A nanobody against a GyrI-like domain from Weissella

The site on this target, a GyrI-like small molecule binding domain-containing protein from Weissella, is largely beta strand, with aromatic and aliphatic side chains set among acids and arginines. A binder has to cover the greasy parts without leaving charges or backbone groups stranded away from water. Structures and outcomes here are all computed, so any verdict on binding reflects a predicted interface rather than a measurement.

Target: MKFDIKKTAEFKATRTPKIIERPRRRVLCIDGFGDPNNDHFEEYVKAMYACAYGIKMGYKKMQADSIEGDKRDFVVPPLQGYWSISEAAQKAGTWTKDDFVFRLEIVIPDFVSSDYIQRKIDETVISKPDILRIKDVYVGDIEAVTSCHILHVGPYDTEPESFKVMNDYLIAQGYDRTSKNHREIYLGDVRKAKPENLKTILEVTVQEKMVTGS

Starting nanobody: QVQLVESGGGVVQTGDSLMLSCTVSGHTSGIFGAGWFRQTPRKQREFVAAIHWFDGLTIYGNSVKGRFTVSRDNAKNMVYLRMNSLKPEDTAVYFCAVTKKVFLLKGREEDFAYWGQGTQVTVSS

Backbone model:
Amino acid sequence: MKFDIKKTAEFKATRTPKIIERPRRRVLCIDGFGDPNNDHFEEYVKAMYACAYGIKMGYKKMQADSIEGDKRDFVVPPLQGYWSISEAAQKAGTWTKDDFVFRLEIVIPDFVSSDYIQRKIDETVISKPDILRIKDVYVGDIEAVTSCHILHVGPYDTEPESFKVMNDYLIAQGYDRTSKNHREIYLGDVRKAKPENLKTILEVTVQEKMVTGS
Amino acid sequence: QVQLVESGGGVVQTGDSLMLSCTVSGHTSGIFGAGWFRQTPRKQREFVAAIHWFDGLTIYGNSVKGRFTVSRDNAKNMVYLRMNSLKPEDTAVYFCAVTKKVFLLKGREEDFAYWGQGTQVTVSS
Repeated sequence: MKFDIKKTAEFKATRTPKIIERPRRRVLCIDGFGDPNNDHFEEYVKAMYACAYGIKMGYKKMQADSIEGDKRDFVVPPLQGYWSISEAAQKAGTWTKDDFVFRLEIVIPDFVSSDYIQRKIDETVISKPDILRIKDVYVGDIEAVTSCHILHVGPYDTEPESFKVMNDYLIAQGYDRTSKNHREIYLGDVRKAKPENLKTILEVTVQEKMVTGS
Repeated sequence: QVQLVESGGGVVQTGDSLMLSCTVSGHTSGIFGAGWFRQTPRKQREFVAAIHWFDGLTIYGNSVKGRFTVSRDNAKNMVYLRMNSLKPEDTAVYFCAVTKKVFLLKGREEDFAYWGQGTQVTVSS
């Protein structure tokens, strides 16, 4: 059986905002900064996918060679990013895309151990020396949270329209965002899609307002 | 100004469990993460664990992975370190620290802005 995270609630966003319980997830990560439209951004993405497919293919081979019971496999999920702006820009009160900071993430199923993941990252550094950012890839676990998500269709620059819809929904439901940060899940092949056809899941973490009122 | 106070240290036996706590107080706006470091006499300070304040991303030092768990309670401004299967090598002063950086940057000591005074953990044979 093949685990496919796209079949879970967190990947089934629609244009109508929804509060969901996002479970704990193991994530392959890389930290970066700057304007994602600059050419250097692709080096982060290349490193992430080099590791993710190395992990996937090596895990599949290891399971095929095993005489143990259940054999498990998984689909490499869509890339996601956790976005903020630099501390300096937050303090200054103004920013441009050069002030963006991000953590790119690829979810790896919980049945794939962190020790195995680290070994595959180390092997990938050796086997793909021309991808310099592989040495910056790491594994961590993000905790279960209450979140709100919405499907955004269109160019990234129109995302404020979807955030406004989500914010109005949260107010009506009695929730606050717990952070100005947000997560994006990139559906489809963003390199080939026309801007008007881009599909991005926008997710923010939320908490119910205190019952005692303001 | 941010104040950090560790508690829960003490003397335990090999194989025991112990939980450390850290109370974070003062001007806590702009804190994005917390971590634990430890130091033995004559050694460099060692990264133990860190947790991102808002999405709960955790990372661990290799020597404690699988045995220690970092957690936090944002409502109480508390950070915790549960230490299981303790070994004599875990004997150290444990420091809580917080960062104003948006990401943890793999637990680098220089990324942490405020530090507690430390609490001693001693693990006997």

Numbering is sequential along each chain and follows no antibody scheme. All mutations are in the nanobody.

The first design is K100T, at a CDR3 lysine that only grazes the target's Glu87. By the model, it is more likely to bind than the start, and it becomes the current lead. Thr100 is just as marginal a contact, though the nanobody's Leu57 now also packs against the target's Tyr138. The contacts offer no clear explanation.

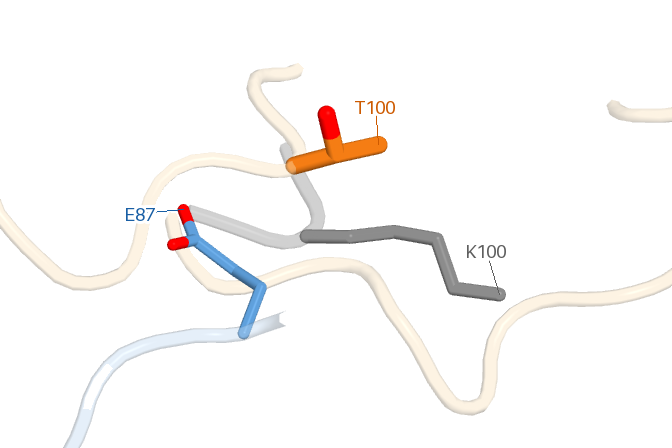
K100T beside the target's Glu87, with the old side chain gray, the new one orange and target residues blue. Here and below, any dashes link polar atoms that lie close in one sampled model; a bond that most other predictions lack is treated as absent in the text.

Next comes D55L/F103Y. Asp55, in CDR2, rests on the target's Tyr82, forms salt bridges with Arg103 and Arg183, sits near the like-charged Glu105 and pairs its backbone with Glu143. Phe103, in CDR3, lies against the target's Tyr82, Ser84, Val101 and Phe102. The model makes this design far less likely to bind and finds no reliable pose. Losing the salt bridges or burying a new hydroxyl could each be responsible.

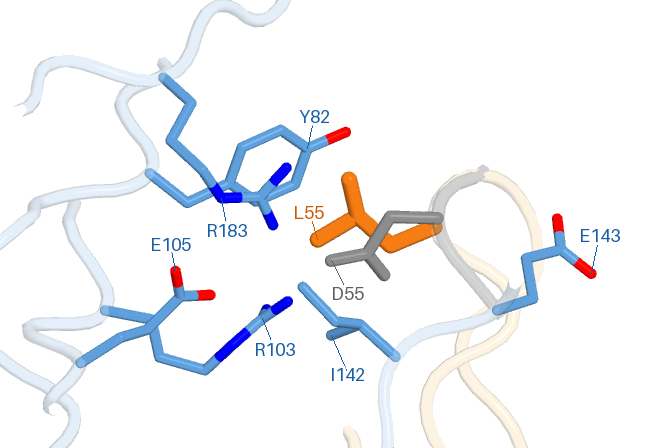
D55L, laid onto the earlier pose, among the target's Tyr82, Arg103, Glu105 and Arg183.

D55I changes only the aspartate that bridges the two target arginines. The predicted chance of binding drops sharply, with no dependable placement. Isoleucine removes the repulsion from Glu105, but presumably leaves the arginines without their partner.

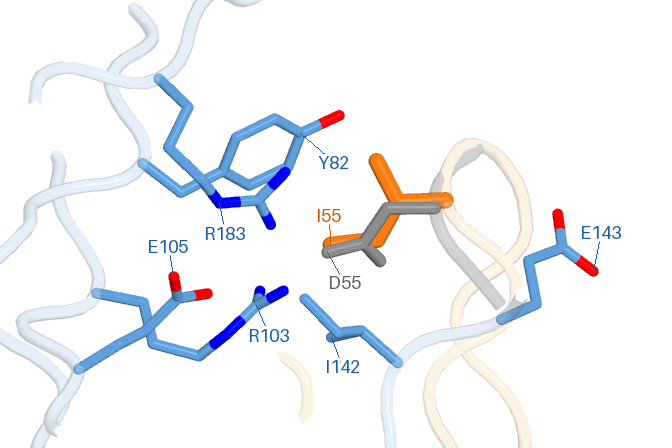
D55I, laid onto the earlier pose, near the target's Tyr82, Arg103 and Arg183.

D55K reverses the charge that faces Arg103, Arg183 and Glu105. Binding is much less likely by the model, which cannot settle on a complex. Lysine might have paired with Glu105, but the two arginines appear to dominate this spot.

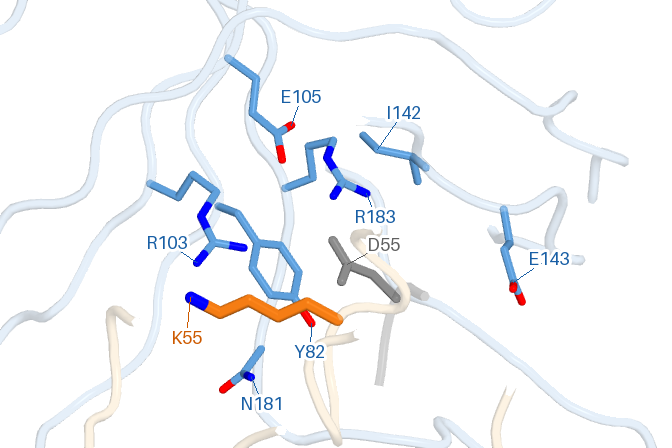
D55K with the target's Arg103, Glu105 and Arg183.

L57F alters a CDR2 leucine nestled against the target's Arg103, Tyr138, Gly140, Asp141 and Ile142. This design comes out far less likely to bind, and its position is uncertain. Phenylalanine keeps the hydrophobic character, so the likely trouble is fitting a flat, rigid ring where a branched chain sat.

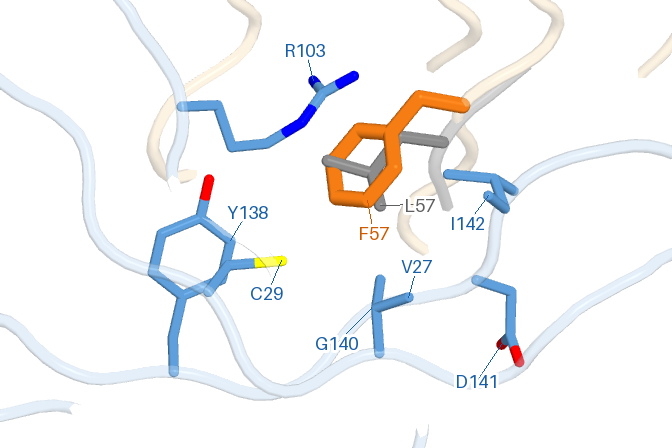
L57F against the target's Arg103, Tyr138, Gly140 and Ile142.

G56W/I59R changes two CDR2 residues: Gly56 brushes the target's Asp141, Ile142 and Glu143, while Ile59 leans on Tyr138. The model rates binding much less likely and gives no trustworthy pose. Tryptophan may crowd a turn that needs glycine, or arginine may spoil a hydrophobic contact; the design cannot separate the two.

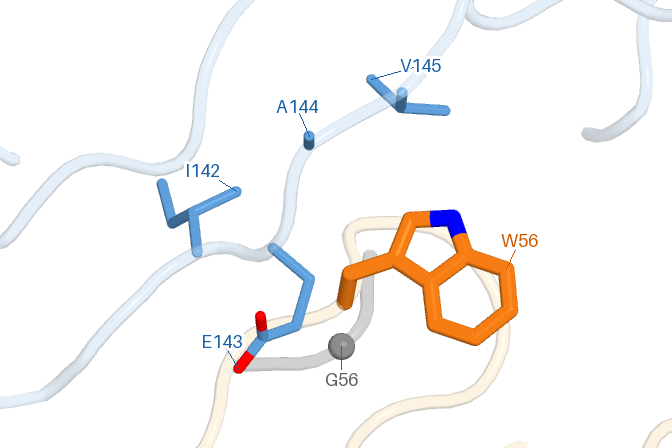
G56W beside the target's Ile142, Glu143, Ala144 and Val145.

D55Y puts an aromatic ring in place of the aspartate lying on the target's Tyr82 and bridging its arginines. By the model it is far less likely to bind, with no convincing docking. Hydrophobic, basic and aromatic replacements all lack the carboxylate, which suggests that the negative charge is what matters.

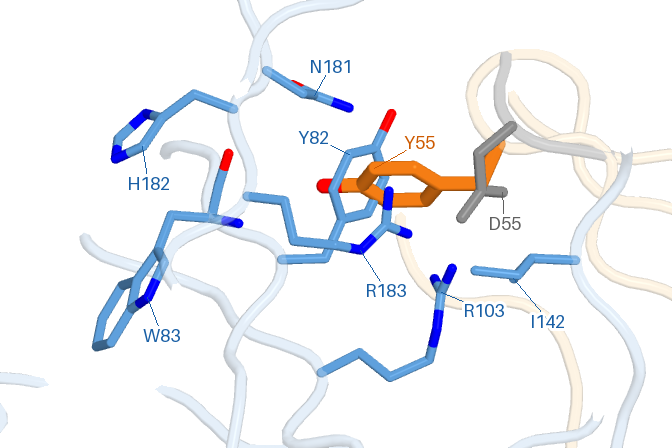
D55Y, laid onto the earlier pose, near the target's Tyr82, Arg103 and Arg183.

In I59E/K106Y, both old residues pack on the target's Tyr138. Lys106, in CDR3, also hydrogen bonds to the backbone of Lys135 and makes a salt bridge with Asp136. Predicted binding becomes much less likely, and no firm pose emerges. Adding an acid and removing a base near Asp136 is plausibly unfavorable, though neither mutation is tested alone.

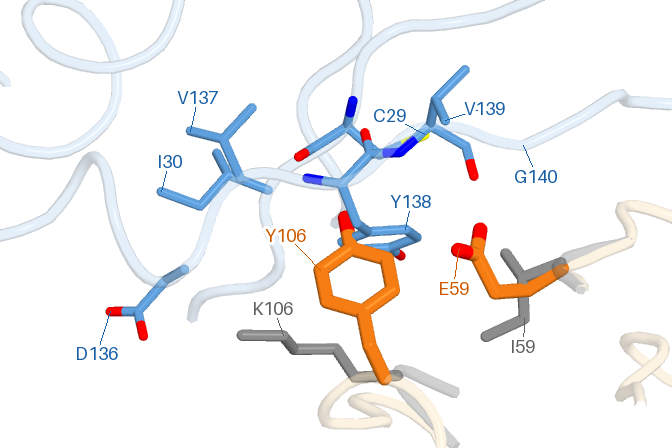
I59E/K106Y, laid onto the earlier pose, along the target's Asp136, Val137 and Tyr138.

T58H replaces a CDR2 threonine that pairs backbone to backbone with the target's Asp141 and makes a further hydrogen bond to that residue's main chain. The model finds it far less likely to bind and cannot place it with confidence. Threonine favors an extended strand and offers a short hydroxyl, so histidine may disturb this close pairing.

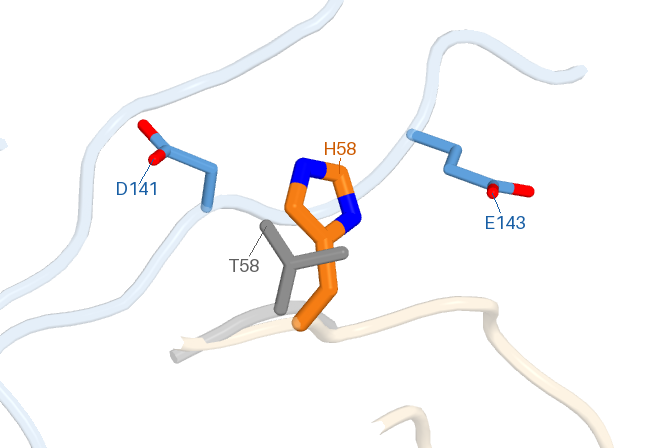
T58H next to the target's Asp141 and Glu143.

L57W returns to the leucine seated between the target's Arg103 and the stretch from Tyr138 to Ile142. The computed likelihood of binding falls steeply, again without a reliable pose. Together with phenylalanine, this points to a space too confined for aromatic rings.

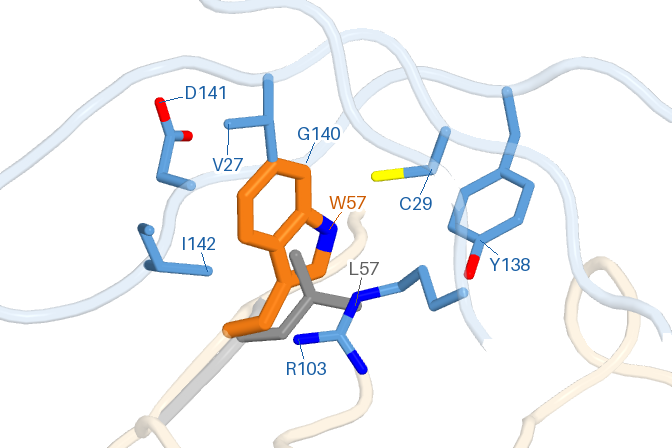
L57W, laid onto the earlier pose, against the target's Arg103, Tyr138, Gly140 and Ile142.

G30N/V102Q combines CDR1 and CDR3 mutations. Gly30 has no consistent target contact, and Val102 packs on the target's Glu87 and Val101. The pair is more likely to bind, by the model, and both mutations enter the current lead. Asn30 now packs on Glu87, while Gln102 keeps the Val101 contact and hydrogen bonds to Ser84 and the backbone of Ile85. Amides seem well suited to this polar edge, although the credit cannot be divided between them.

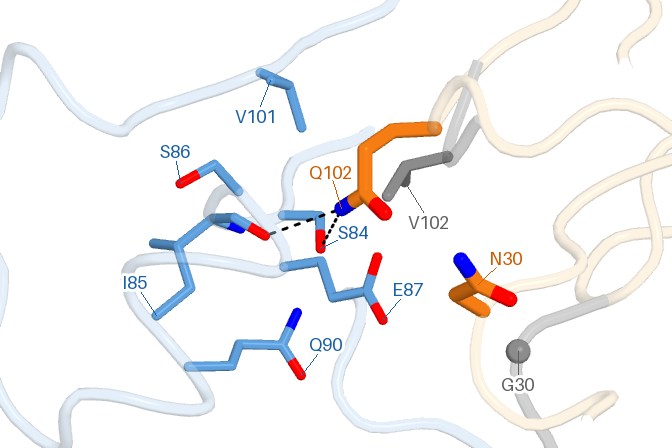
G30N/V102Q near the target's Ser84, Ile85, Glu87 and Val101.

Q102S shortens the glutamine that reaches the target's Ser84 and Ile85 and rests on Val101. The model judges it much less likely to bind than the current lead. Ser102 still touches Val101 but makes neither hydrogen bond, probably for lack of reach. Over in CDR2, Leu57 also loses its packing on the target's Tyr138, Gly140 and Asp141, hinting that the whole nanobody shifts.

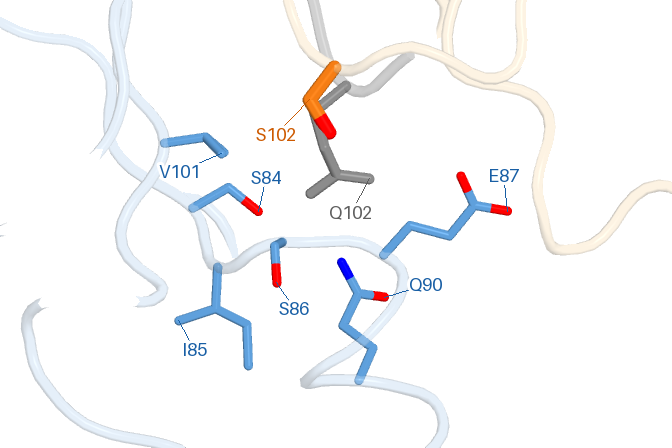
Q102S with the target's Ser84, Ile85 and Val101.

F54N swaps a CDR2 phenylalanine that, in the current lead, only skims the target's Tyr82, Glu143, Ser179 and Asn181. Binding is more likely by the model, and this design takes over as the current lead. Asn54 skims the same residues, but Gln102 gains packing on the target's Glu87, and the backbone bond from Asp55 to Glu143, seen in some earlier models, reappears. Perhaps a small polar residue suits this loosely held position and lets the loop settle.

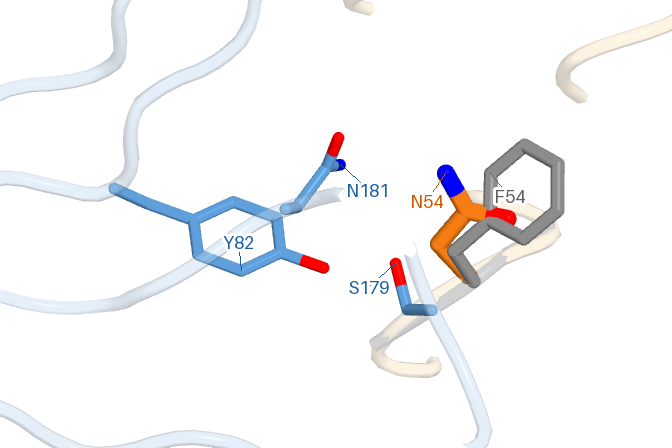
F54N beside the target's Tyr82, Ser179 and Asn181.

F103S removes the CDR3 ring that now lies against the target's Asp31, Tyr82, Ser84, Val101, Phe102 and Arg103. This one is far less likely to bind in the prediction. Ser103 hydrogen bonds to Asp31 and packs against it, but gives up the rest. One polar contact apparently cannot repay the loss of a broad, well-buried surface.

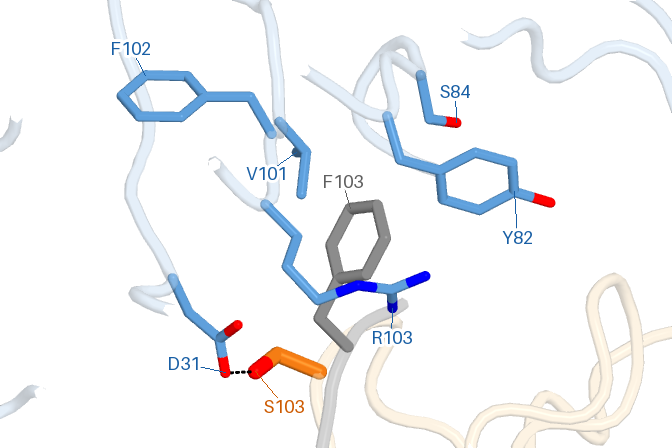
F103S among the target's Asp31, Tyr82, Val101, Phe102 and Arg103.

Q102Y replaces a glutamine that by now hydrogen bonds to the target's Ser84 and the backbone of Ile85 and Glu87, while packing on Ser86, Glu87 and Val101. By the model, binding is much less likely. Tyr102 keeps the packing but none of the hydrogen bonds. Elsewhere Lys106 gains a salt bridge with the target's Asp136, but Asp55 loses its backbone bond and Leu57 slips off Tyr138 and Gly140. The results with serine and tyrosine suggest that glutamine's value lies in placing an amide at the right distance.

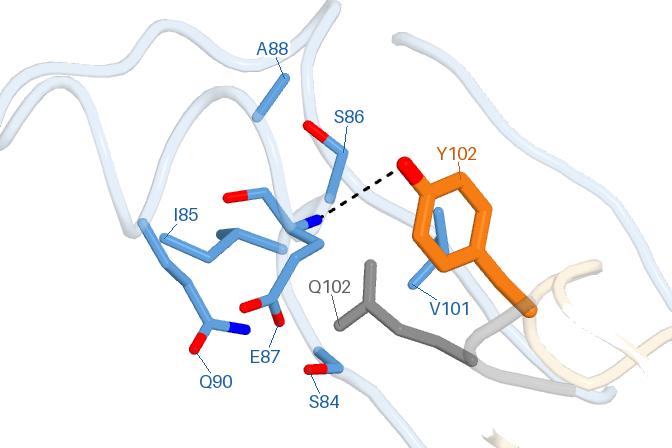
Q102Y near the target's Ser84, Ile85, Ser86, Glu87 and Val101.

The best design overall is G30N/F54N/K100T/V102Q. The model makes it far more likely to bind than the start and is confident in its interface.

Its sequence: QVQLVESGGGVVQTGDSLMLSCTVSGHTSNIFGAGWFRQTPRKQREFVAAIHWNDGLTIYGNSVKGRFTVSRDNAKNMVYLRMNSLKPEDTAVYFCAVTTKQFLLKGREEDFAYWGQGTQVTVSS

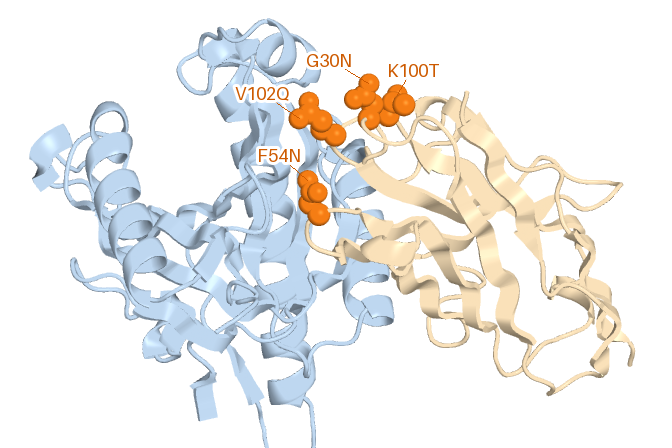
The whole complex, with the target pale blue, the nanobody pale orange and side chains that differ from the start as orange spheres.

For this target, the predictions favor a closely fitted CDR2: aspartate at 55 facing the target's Arg103 and Arg183, leucine at 57, and threonine at 58 pairing with the backbone of Asp141. In CDR3 they favor phenylalanine at 103, on the patch around the target's Tyr82 and Val101, and glutamine at 102, reaching Ser84 and the nearby backbone. The nanobody's Gly56, Ile59 and Lys106 look worth keeping, though they were changed only in pairs. At the rim, the preferred residues are small and polar: Asn54, Thr100 and, with less direct evidence, Asn30. The changes to avoid, by the model, are losing the charge at 55, aromatic rings at 57 or 58, shrinking 103, and replacing the amide at 102 with a side chain that cannot make its hydrogen bonds.